Substitutions in a nanobody designed against a Bradyrhizobium NlpC/P60 family protein

Target, an NlpC/P60 family protein from Bradyrhizobium: MKSISSDMIPEHFWGIRYDQNHDPNTPTLPSISESPNCQNFAYSLLKHVGCEVSPFRSSNLWQDSNETHVVTDELRALDLLLFNRTKNPWGAHVALYLGDDRAIHLSKKQSEPVIWPLAQFRELAEYRIFIGAKRLRSIAVSP

Starting nanobody, numbered sequentially like the target: QVQLQESGGGLVQPGGSLRLSCAASGTTIKNHVMGWYRQAPGKERELVASIISEELPLYAESVEGRFTISRDNVKNTLYLQMNSLKPEDTAMYYCRDFDDDSWGQGTQVTVSS

Structure prediction before any mutation:
């Protein structure tokens, strides 16, 4: 299965820190280096590889059917993963799948970007429920 | 100064093949995210393919299975192999380096009988 290694992530992404005060209801994706949140971090990585997506809040990302679709088959690199304490997509945490059962994410608790195996997300109450994955319609990793 | 120079475009019949080249100078593309865009008259420029690594190409749905992106690190050149060409593939094709945010000047591909 094709995967993204950590050395393929541009160095400036690793220096980004979580800042909840920057993420009100902004219709455009803010600069990742200024005040990112979990979904804005994932969207900025997608943009770096040419995959543009509207700056959805987590529940809007889950409900979208125009730019993305729910993944019903095997996960692929660059799928957007949603985790929450419950199955409710409101306020869900968003991570970017790298392949090989690993995802990169920026969380309030971690404060900095980190790559976790998917199993590690389930160890925390706030990420216990994997709601599902969304894949961009316009471009994708080949199977 | 970074320069990207596309070549290999031309006129081809439907079902034919072309290989586009993008020769880079002033930068080394080995570890860069690179891509091909196209723009048909009256349409917006769209991403056709990008390569994060030799093991991780991305393709637009409209070209998947027909186009192959690759690079030759010795020649510092990005390629787009285009097979089973269709009239809707007619466009100006541009090379882009995402790390340097640079573009080539384009090469025309015309698919018509």
């Amino acid at each position: 299965m094709k995967s993204i290694s950590s050395d393929m992530i541009p160095e400036h992404f690793w220096g980004i820190r979580y800042d909840q005060n920057h993420d009100p209801n902004t219709p455009t994706l803010p600069s990742i280096s200024e005040s990112p949140n979990c979904q804005n971090f994932a969207y900025s990585l997608l943009k770096h590889v040419g995959c543009e997506v509207s700056p959805f809040r987590s529940s809007n990302l889950w409900q979208d059917s125009n730019e993305t679709h729910v993944v019903t088959d095997e996960l692929r690199a660059l799928d957007l993963l949603l985790f929450n304490r419950t199955k409710n997509p409101w306020g869900a945490h968003v991570a970017l799948y790298l392949g090989d059962d690993r995802a990169i994410h920026l969380s309030k608790k971690q404060s900095e970007p980190v790559i976790w195996p998917l199993a590690q997300f389930r160890e925390l109450a706030e990420y216990r429920i994997f709601i599902g994955a969304k894949r961009l319609r316009s471009i994708a990793v080949s199977p | 100064q970074v320069q990207l120079q596309e070549s290999g475009g031309g006129l081809v019949q439907p079902g034919g093949s072309l290989r586009l080249s993008c020769a880079a100078s002033g930068t080394t593309i080995k570890n860069h995210v690179m891509g091909w865009y196209r723009q048909a008259p009256g349409k917006e420029r769209e991403l056709v393919a990008s390569i994060i690594s030799e093991e991780l190409p991305l393709y637009a749905e409209s070209v998947e299975g027909r186009f192959t992106i690759s690079r030759d690190n010795v020649k510092n050149t990005l390629y787009l192999q285009m097979n089973s060409l269709k009239p809707e593939d007619t466009a100006m094709y541009y090379c882009r380096d995402f790390d340097d945010d640079s573009w080539g000047q384009g090469t025309q591909v015309t698919v018509s009988s």

All structures and effects described here are computed predictions, and none has been checked by experiment.

1. S53Q made no appreciable difference in silico. Ser53, in the nanobody's CDR2, lay against target Met8. The longer glutamine kept that contact and added hydrogen bonds to the backbone of target Ser3 and Ser5. Such bonds may only repay the cost of displacing water and fixing a flexible side chain. The starting sequence remained the working design.

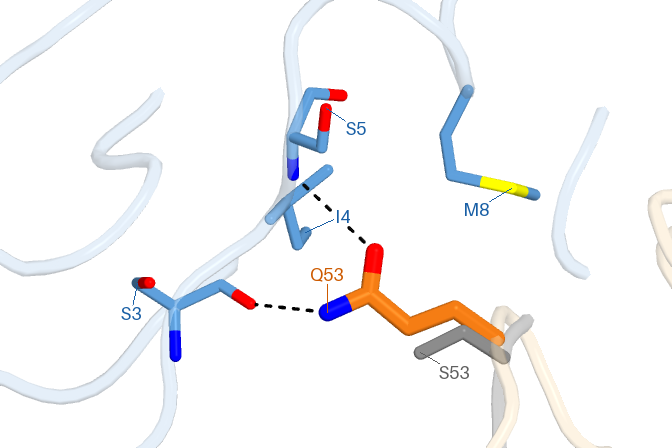
S53Q near target Ser3, Ile4, Ser5 and Met8, with the old side chain in gray, the new one in orange and target residues in blue. Only one of the repeated predictions is pictured each time, with dashes for its possible hydrogen bonds; the description keeps to bonds found in a majority of the models.

2. E55I was expected to reduce affinity. Glu55 in CDR2 only grazed target Lys2, and the isoleucine mutant could not be placed reliably on the target. So faint a contact explains little, though a greasy, beta-branched residue may suit this loop position less than an acidic one. Glu55 was kept.

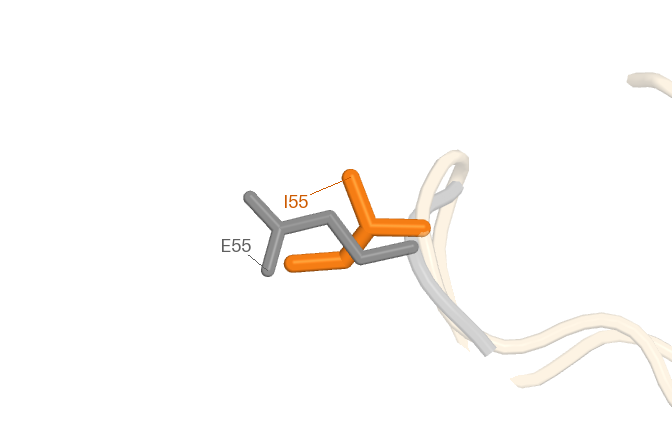
E55I overlaid on the earlier design's pose, with no target residue close enough to be drawn.

3. The S50A mutant underperformed the working design in silico. Ser50 in CDR2 had formed a hydrogen bond to the backbone of target Val49. Alanine lacks the hydroxyl needed for that bond, and the mutant had no dependable binding mode, suggesting that this small polar contact helped locate the nanobody. Serine stayed.

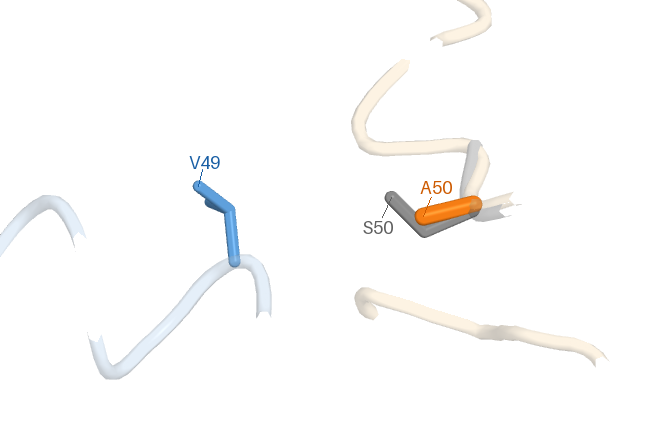
S50A overlaid on the earlier design's pose, beside target Val49.

4. V33A was expected to give a weaker binder and was dropped. Val33 in CDR1 rested against target Val49, whereas with alanine the arrangement of the complex became uncertain. Removing two methyl groups probably left that hydrophobic target side chain less well covered.

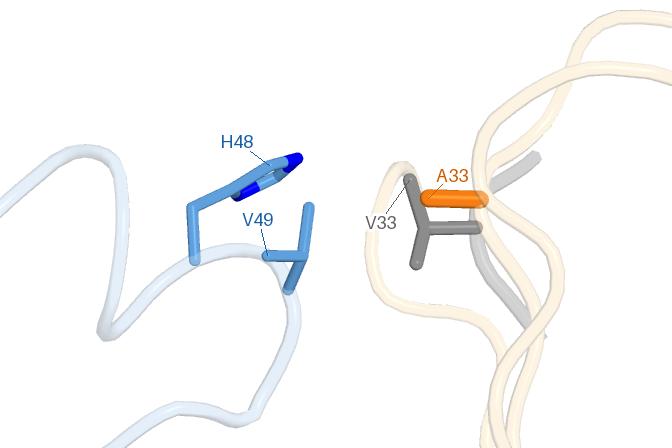
V33A with target His48 and Val49.

5. With L56H, predicted affinity fell. Leu56 in CDR2 touched target Lys2, Ile4 and Val141, a largely aliphatic surface if the lysine's carbon chain is included. No convincing complex emerged with histidine, whose flat, polar ring was plausibly a poor replacement there. The working design kept leucine.

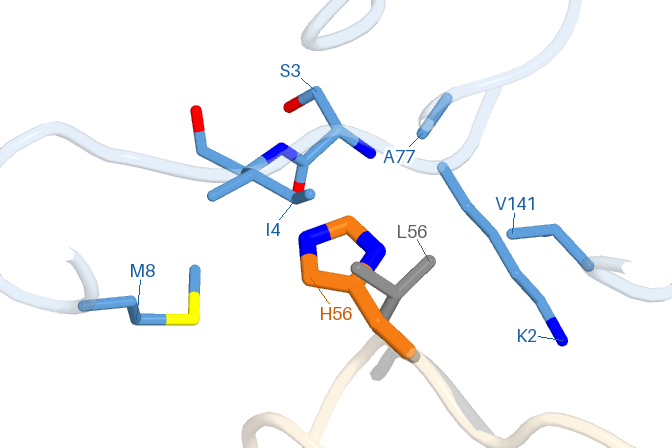
L56H overlaid on the earlier design's pose, among target Lys2, Ser3, Ile4, Met8, Ala77 and Val141.

6. The double mutant Y59K/F98M underperformed in silico and was set aside. Tyr59 in CDR2 had made a backbone-to-backbone hydrogen bond with target Ala140, while Phe98 in CDR3 had leaned on target Val49 and Gly50. The mutant's position on the target was unresolved. Lysine can in principle make the same backbone bond and methionine is still hydrophobic, so the cause was unclear and could lie with either substitution.

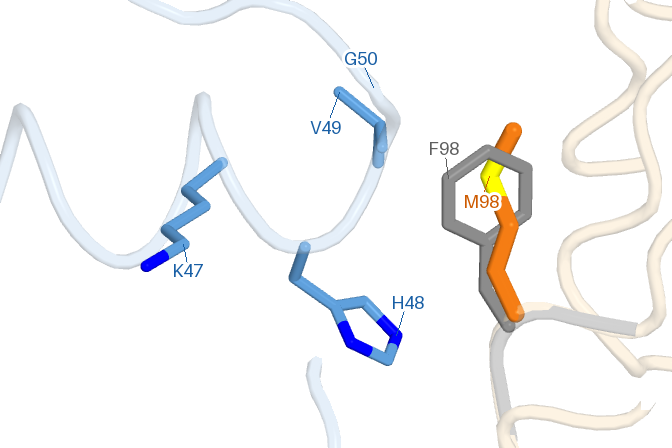
F98M overlaid on the earlier design's pose, near target Lys47, His48, Val49 and Gly50.

7. L56P was also expected to be a weaker binder. The leucine it removed had bridged target Lys2, Ile4 and Val141, and the model found no trustworthy placement for the mutant. Proline has less reach, lacks a backbone NH and restricts the chain, so it may have both lost hydrophobic contact and distorted CDR2. It was not adopted.

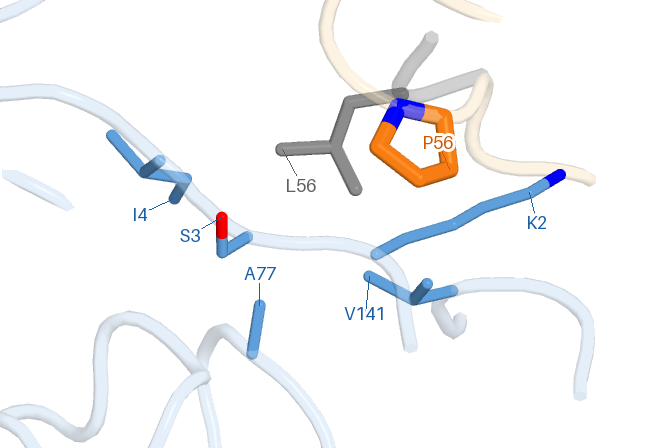
L56P overlaid on the earlier design's pose, with target Lys2, Ser3, Ile4, Ala77 and Val141.

8. L58W lowered the expected affinity. Leu58 in CDR2 sat in a hydrophobic cluster formed by target Val49, Leu78, Ile139 and Val141. With tryptophan, the docking became unreliable, most likely because the large, rigid indole did not fit among those side chains. The working design was still the starting sequence.

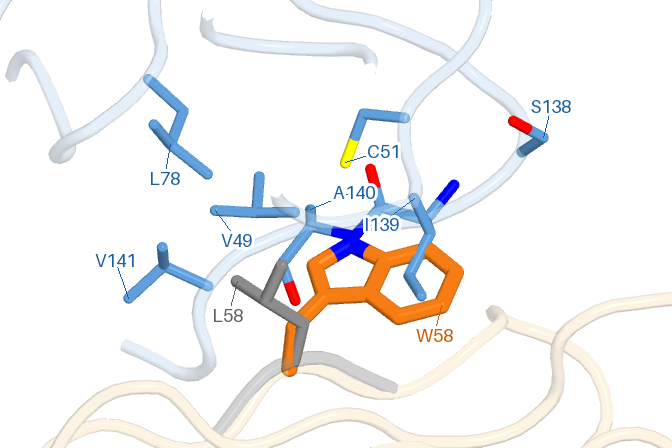
L58W overlaid on the earlier design's pose, among target Val49, Cys51, Leu78, Ser138, Ile139, Ala140 and Val141.

9. F98S outperformed the working design in silico by a wide margin. Phe98 had lain on target Val49 and Gly50, but serine settled against target His48 and hydrogen-bonded to its backbone. Elsewhere, nanobody Val33 gained contact with target His48 and framework Glu64 with target Ala140, while nanobody Leu56 and Leu58 lost touch with target Val141. These shifts suggest that a small polar residue let the nanobody seat differently against the helix bearing His48. This mutant became the working design.

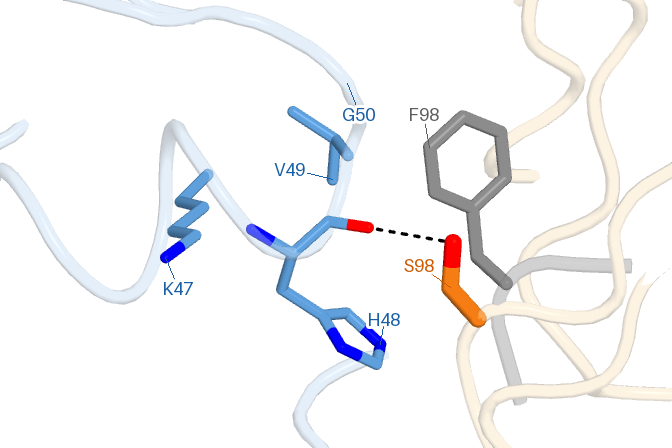
F98S beside target Lys47, His48, Val49 and Gly50.

10. L58V was expected to enhance affinity further. In the working design, Leu58 contacted target Val49 and Ile139. Valine gave up Val49, kept Ile139 and restored the contact with Val141. Taken with the tryptophan result, this suggested that a compact aliphatic side chain fit this stretch of the target best. L58V was carried forward alongside F98S.

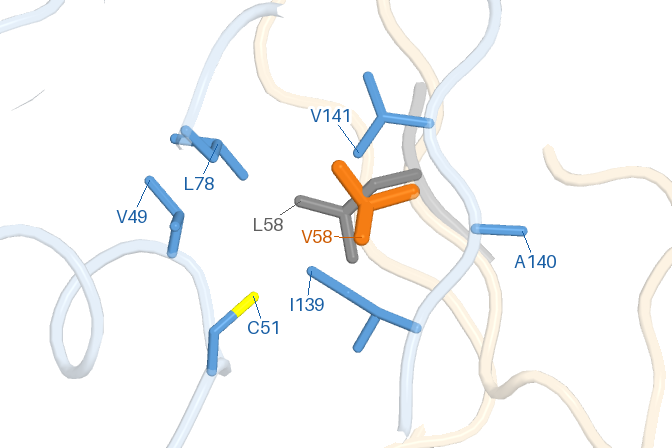
L58V among target Val49, Cys51, Leu78, Ile139, Ala140 and Val141.

11. S53D/S98L was expected to be a much weaker binder and was discarded. Ser53 by now only skimmed target Ser3 and Met8, and aspartate made firmer contact with Met8. Leu98 lost serine's hydrogen bond to the target His48 backbone and merely brushed target Lys47 through Gly50. Nanobody Leu56 gained target Lys2, but nanobody Ile52 lost target Leu78. The missing hydrogen bond was a plausible cause, although the two substitutions could not be separated.

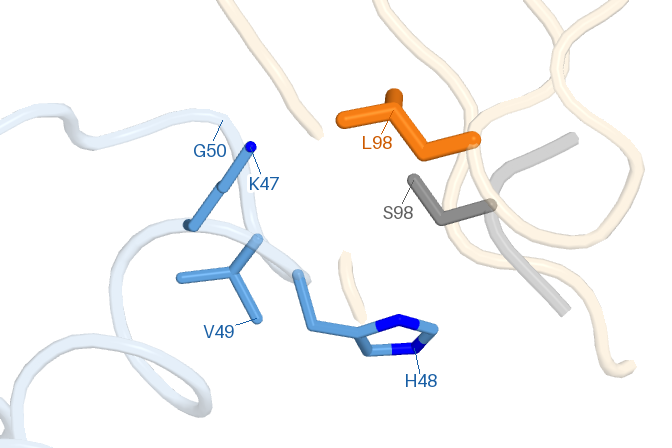
S98L near target Lys47, His48, Val49 and Gly50.

12. S53E left the expected affinity essentially unchanged. Where serine had hardly reached the target, glutamate lay along its Ile4 and Met8 and hydrogen-bonded to both the backbone and side chain of its Ser5. Nanobody Leu56 also picked up target Lys2. As with glutamine, a richer set of contacts brought no net gain, perhaps because of the cost of stripping water from a polar group. The working design kept Ser53.

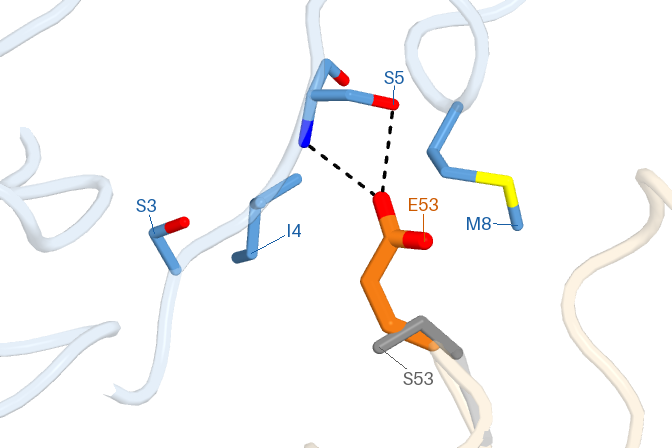
S53E with target Ser3, Ile4, Ser5 and Met8.

13. H32W/S53M underperformed badly in silico and was not kept. His32 in CDR1 had been at the fringe of target Met8, and tryptophan found no lasting contact, while Met53 did rest on Met8. Nanobody Leu56 traded target Ala77 for Lys2, Asp99 in CDR3 gained a hydrogen bond to target His48, and nanobody Ile52 lost target Leu78. The added bulk may have disturbed the seating of CDR2, but neither substitution was tried alone.

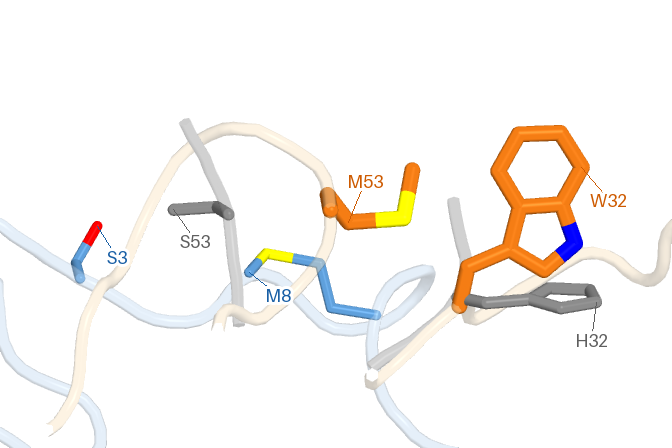
H32W/S53M near target Ser3 and Met8.

14. For Y59I/S98L, the prediction was reduced affinity. Ile59 preserved tyrosine's backbone hydrogen bond with target Ala140. Leu98 touched target His48 and Val49 but could not replace serine's hydrogen bond. Nanobody Asp99 gained a hydrogen bond to His48 and Leu56 reached target Lys2, while nanobody Val58 lost target Val141. Both mutants containing Leu98 had fallen behind, which was consistent with a preference for serine without isolating it. Tyr59 and Ser98 were retained.

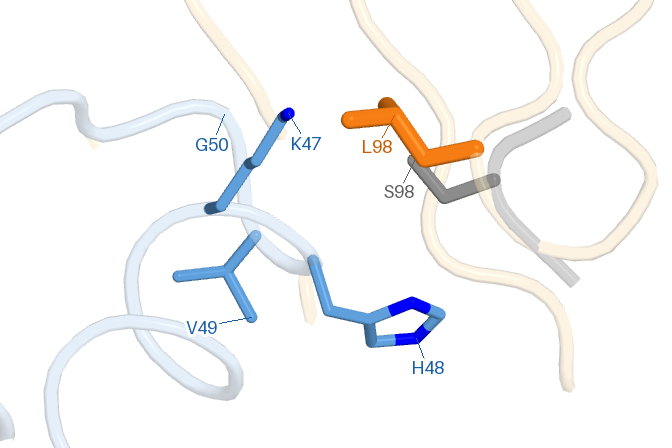
S98L with target Lys47, His48, Val49 and Gly50.

15. I52L/D99E was expected to bind more weakly than the working design. Ile52 in CDR2 spanned target Ile4, Met8, Val49 and Leu78, whereas leucine held only Ile4 and Val49. Glu99, like the aspartate before it, stayed at the margin of target Pro10 and His48. The contacts pointed to the changed branching at position 52, though a contribution from D99E could not be excluded. Neither was carried forward.

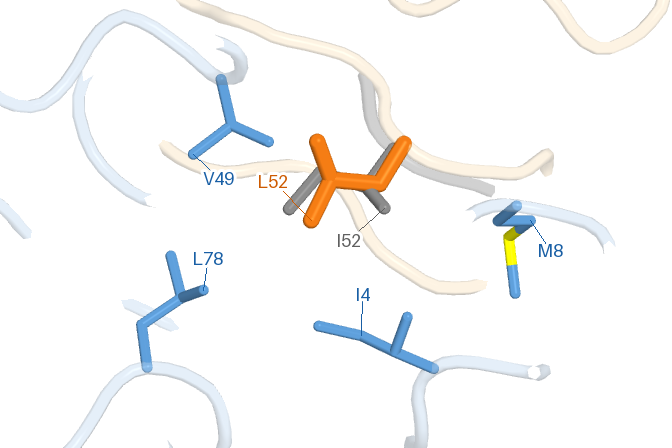
I52L among target Ile4, Met8, Val49 and Leu78.

16. S53E/E55D outperformed the working design in silico. Glu53 again replaced serine's marginal contacts, lying against target Ile4 and Met8 and hydrogen-bonding to the backbone and side chain of target Ser5. Asp55 kept the hydrogen bond that Glu55 had made through its backbone to target Lys2. Since S53E alone had been neutral, the gain evidently needed E55D, by itself or in concert with Glu53. The contacts did not show why, though the shorter acid may have steadied the loop. Both substitutions entered the working design.

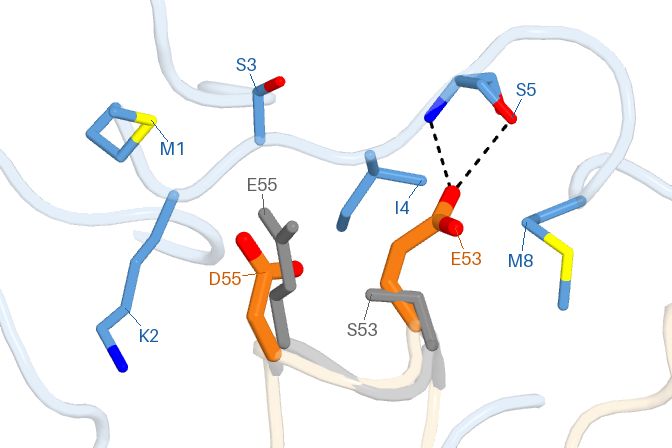
S53E/E55D alongside target Met1, Lys2, Ser3, Ile4, Ser5 and Met8.

17. L56Y was expected to reduce affinity sharply. Leu56 contacted target Lys2, Ile4 and Ala77, and tyrosine kept these and added Val141. However, nanobody Ile52 lost target Leu78, so the larger ring may have made its extra contact at the expense of the neighboring hydrophobic fit. Like histidine and proline, tyrosine was passed over for leucine.

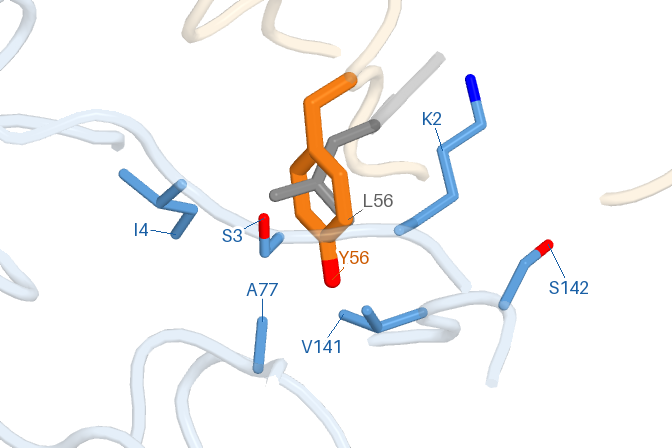
L56Y among target Lys2, Ser3, Ile4, Ala77, Val141 and Ser142.

The best design overall was S53E/E55D/L58V/F98S, which had a confidently modelled interface and far outperformed the starting nanobody in silico.

Final sequence: QVQLQESGGGLVQPGGSLRLSCAASGTTIKNHVMGWYRQAPGKERELVASIIEEDLPVYAESVEGRFTISRDNVKNTLYLQMNSLKPEDTAMYYCRDSDDDSWGQGTQVTVSS

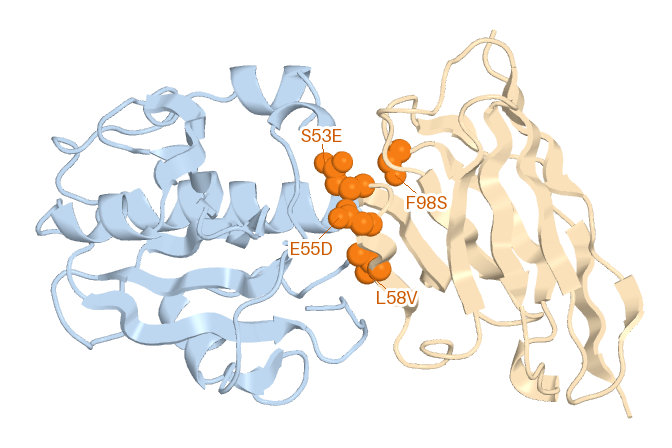
The final complex, with the target in pale blue, the nanobody in pale orange and the side chains that differ from the start as orange spheres.

Against this target, the predictions favored well-fitted aliphatic side chains, mostly from CDR2. Nanobody Ile52 covered target Ile4, Met8, Val49 and Leu78, Leu56 covered Lys2, Ile4 and Ala77, and the compact Val58 covered Ile139 and Val141. Nanobody Val33 on target His48 and Val49, and framework Leu47 on target Gly50, completed this patch.

They also favored small hydroxyl residues where the target's helix offered its backbone, with nanobody Ser50 bonding to Val49 and Ser98 to His48. The acidic pair Glu53 and Asp55 suited the target's N-terminal segment, although Glu53 alone gave no benefit. Nanobody Tyr59 and Glu61 made backbone-to-backbone bonds with target Ala140 and Ser138, contacts that do not directly call for a particular side chain.

The predictions argued against rings at nanobody position 56, tryptophan at 58, isoleucine at 55, alanine at 33 or 50, and a large hydrophobic residue at 98. Extra contacts alone were a poor guide. Every mutant with a large computed setback had lost the contact between nanobody Ile52 and target Leu78, so designs that preserve it appear to be favored.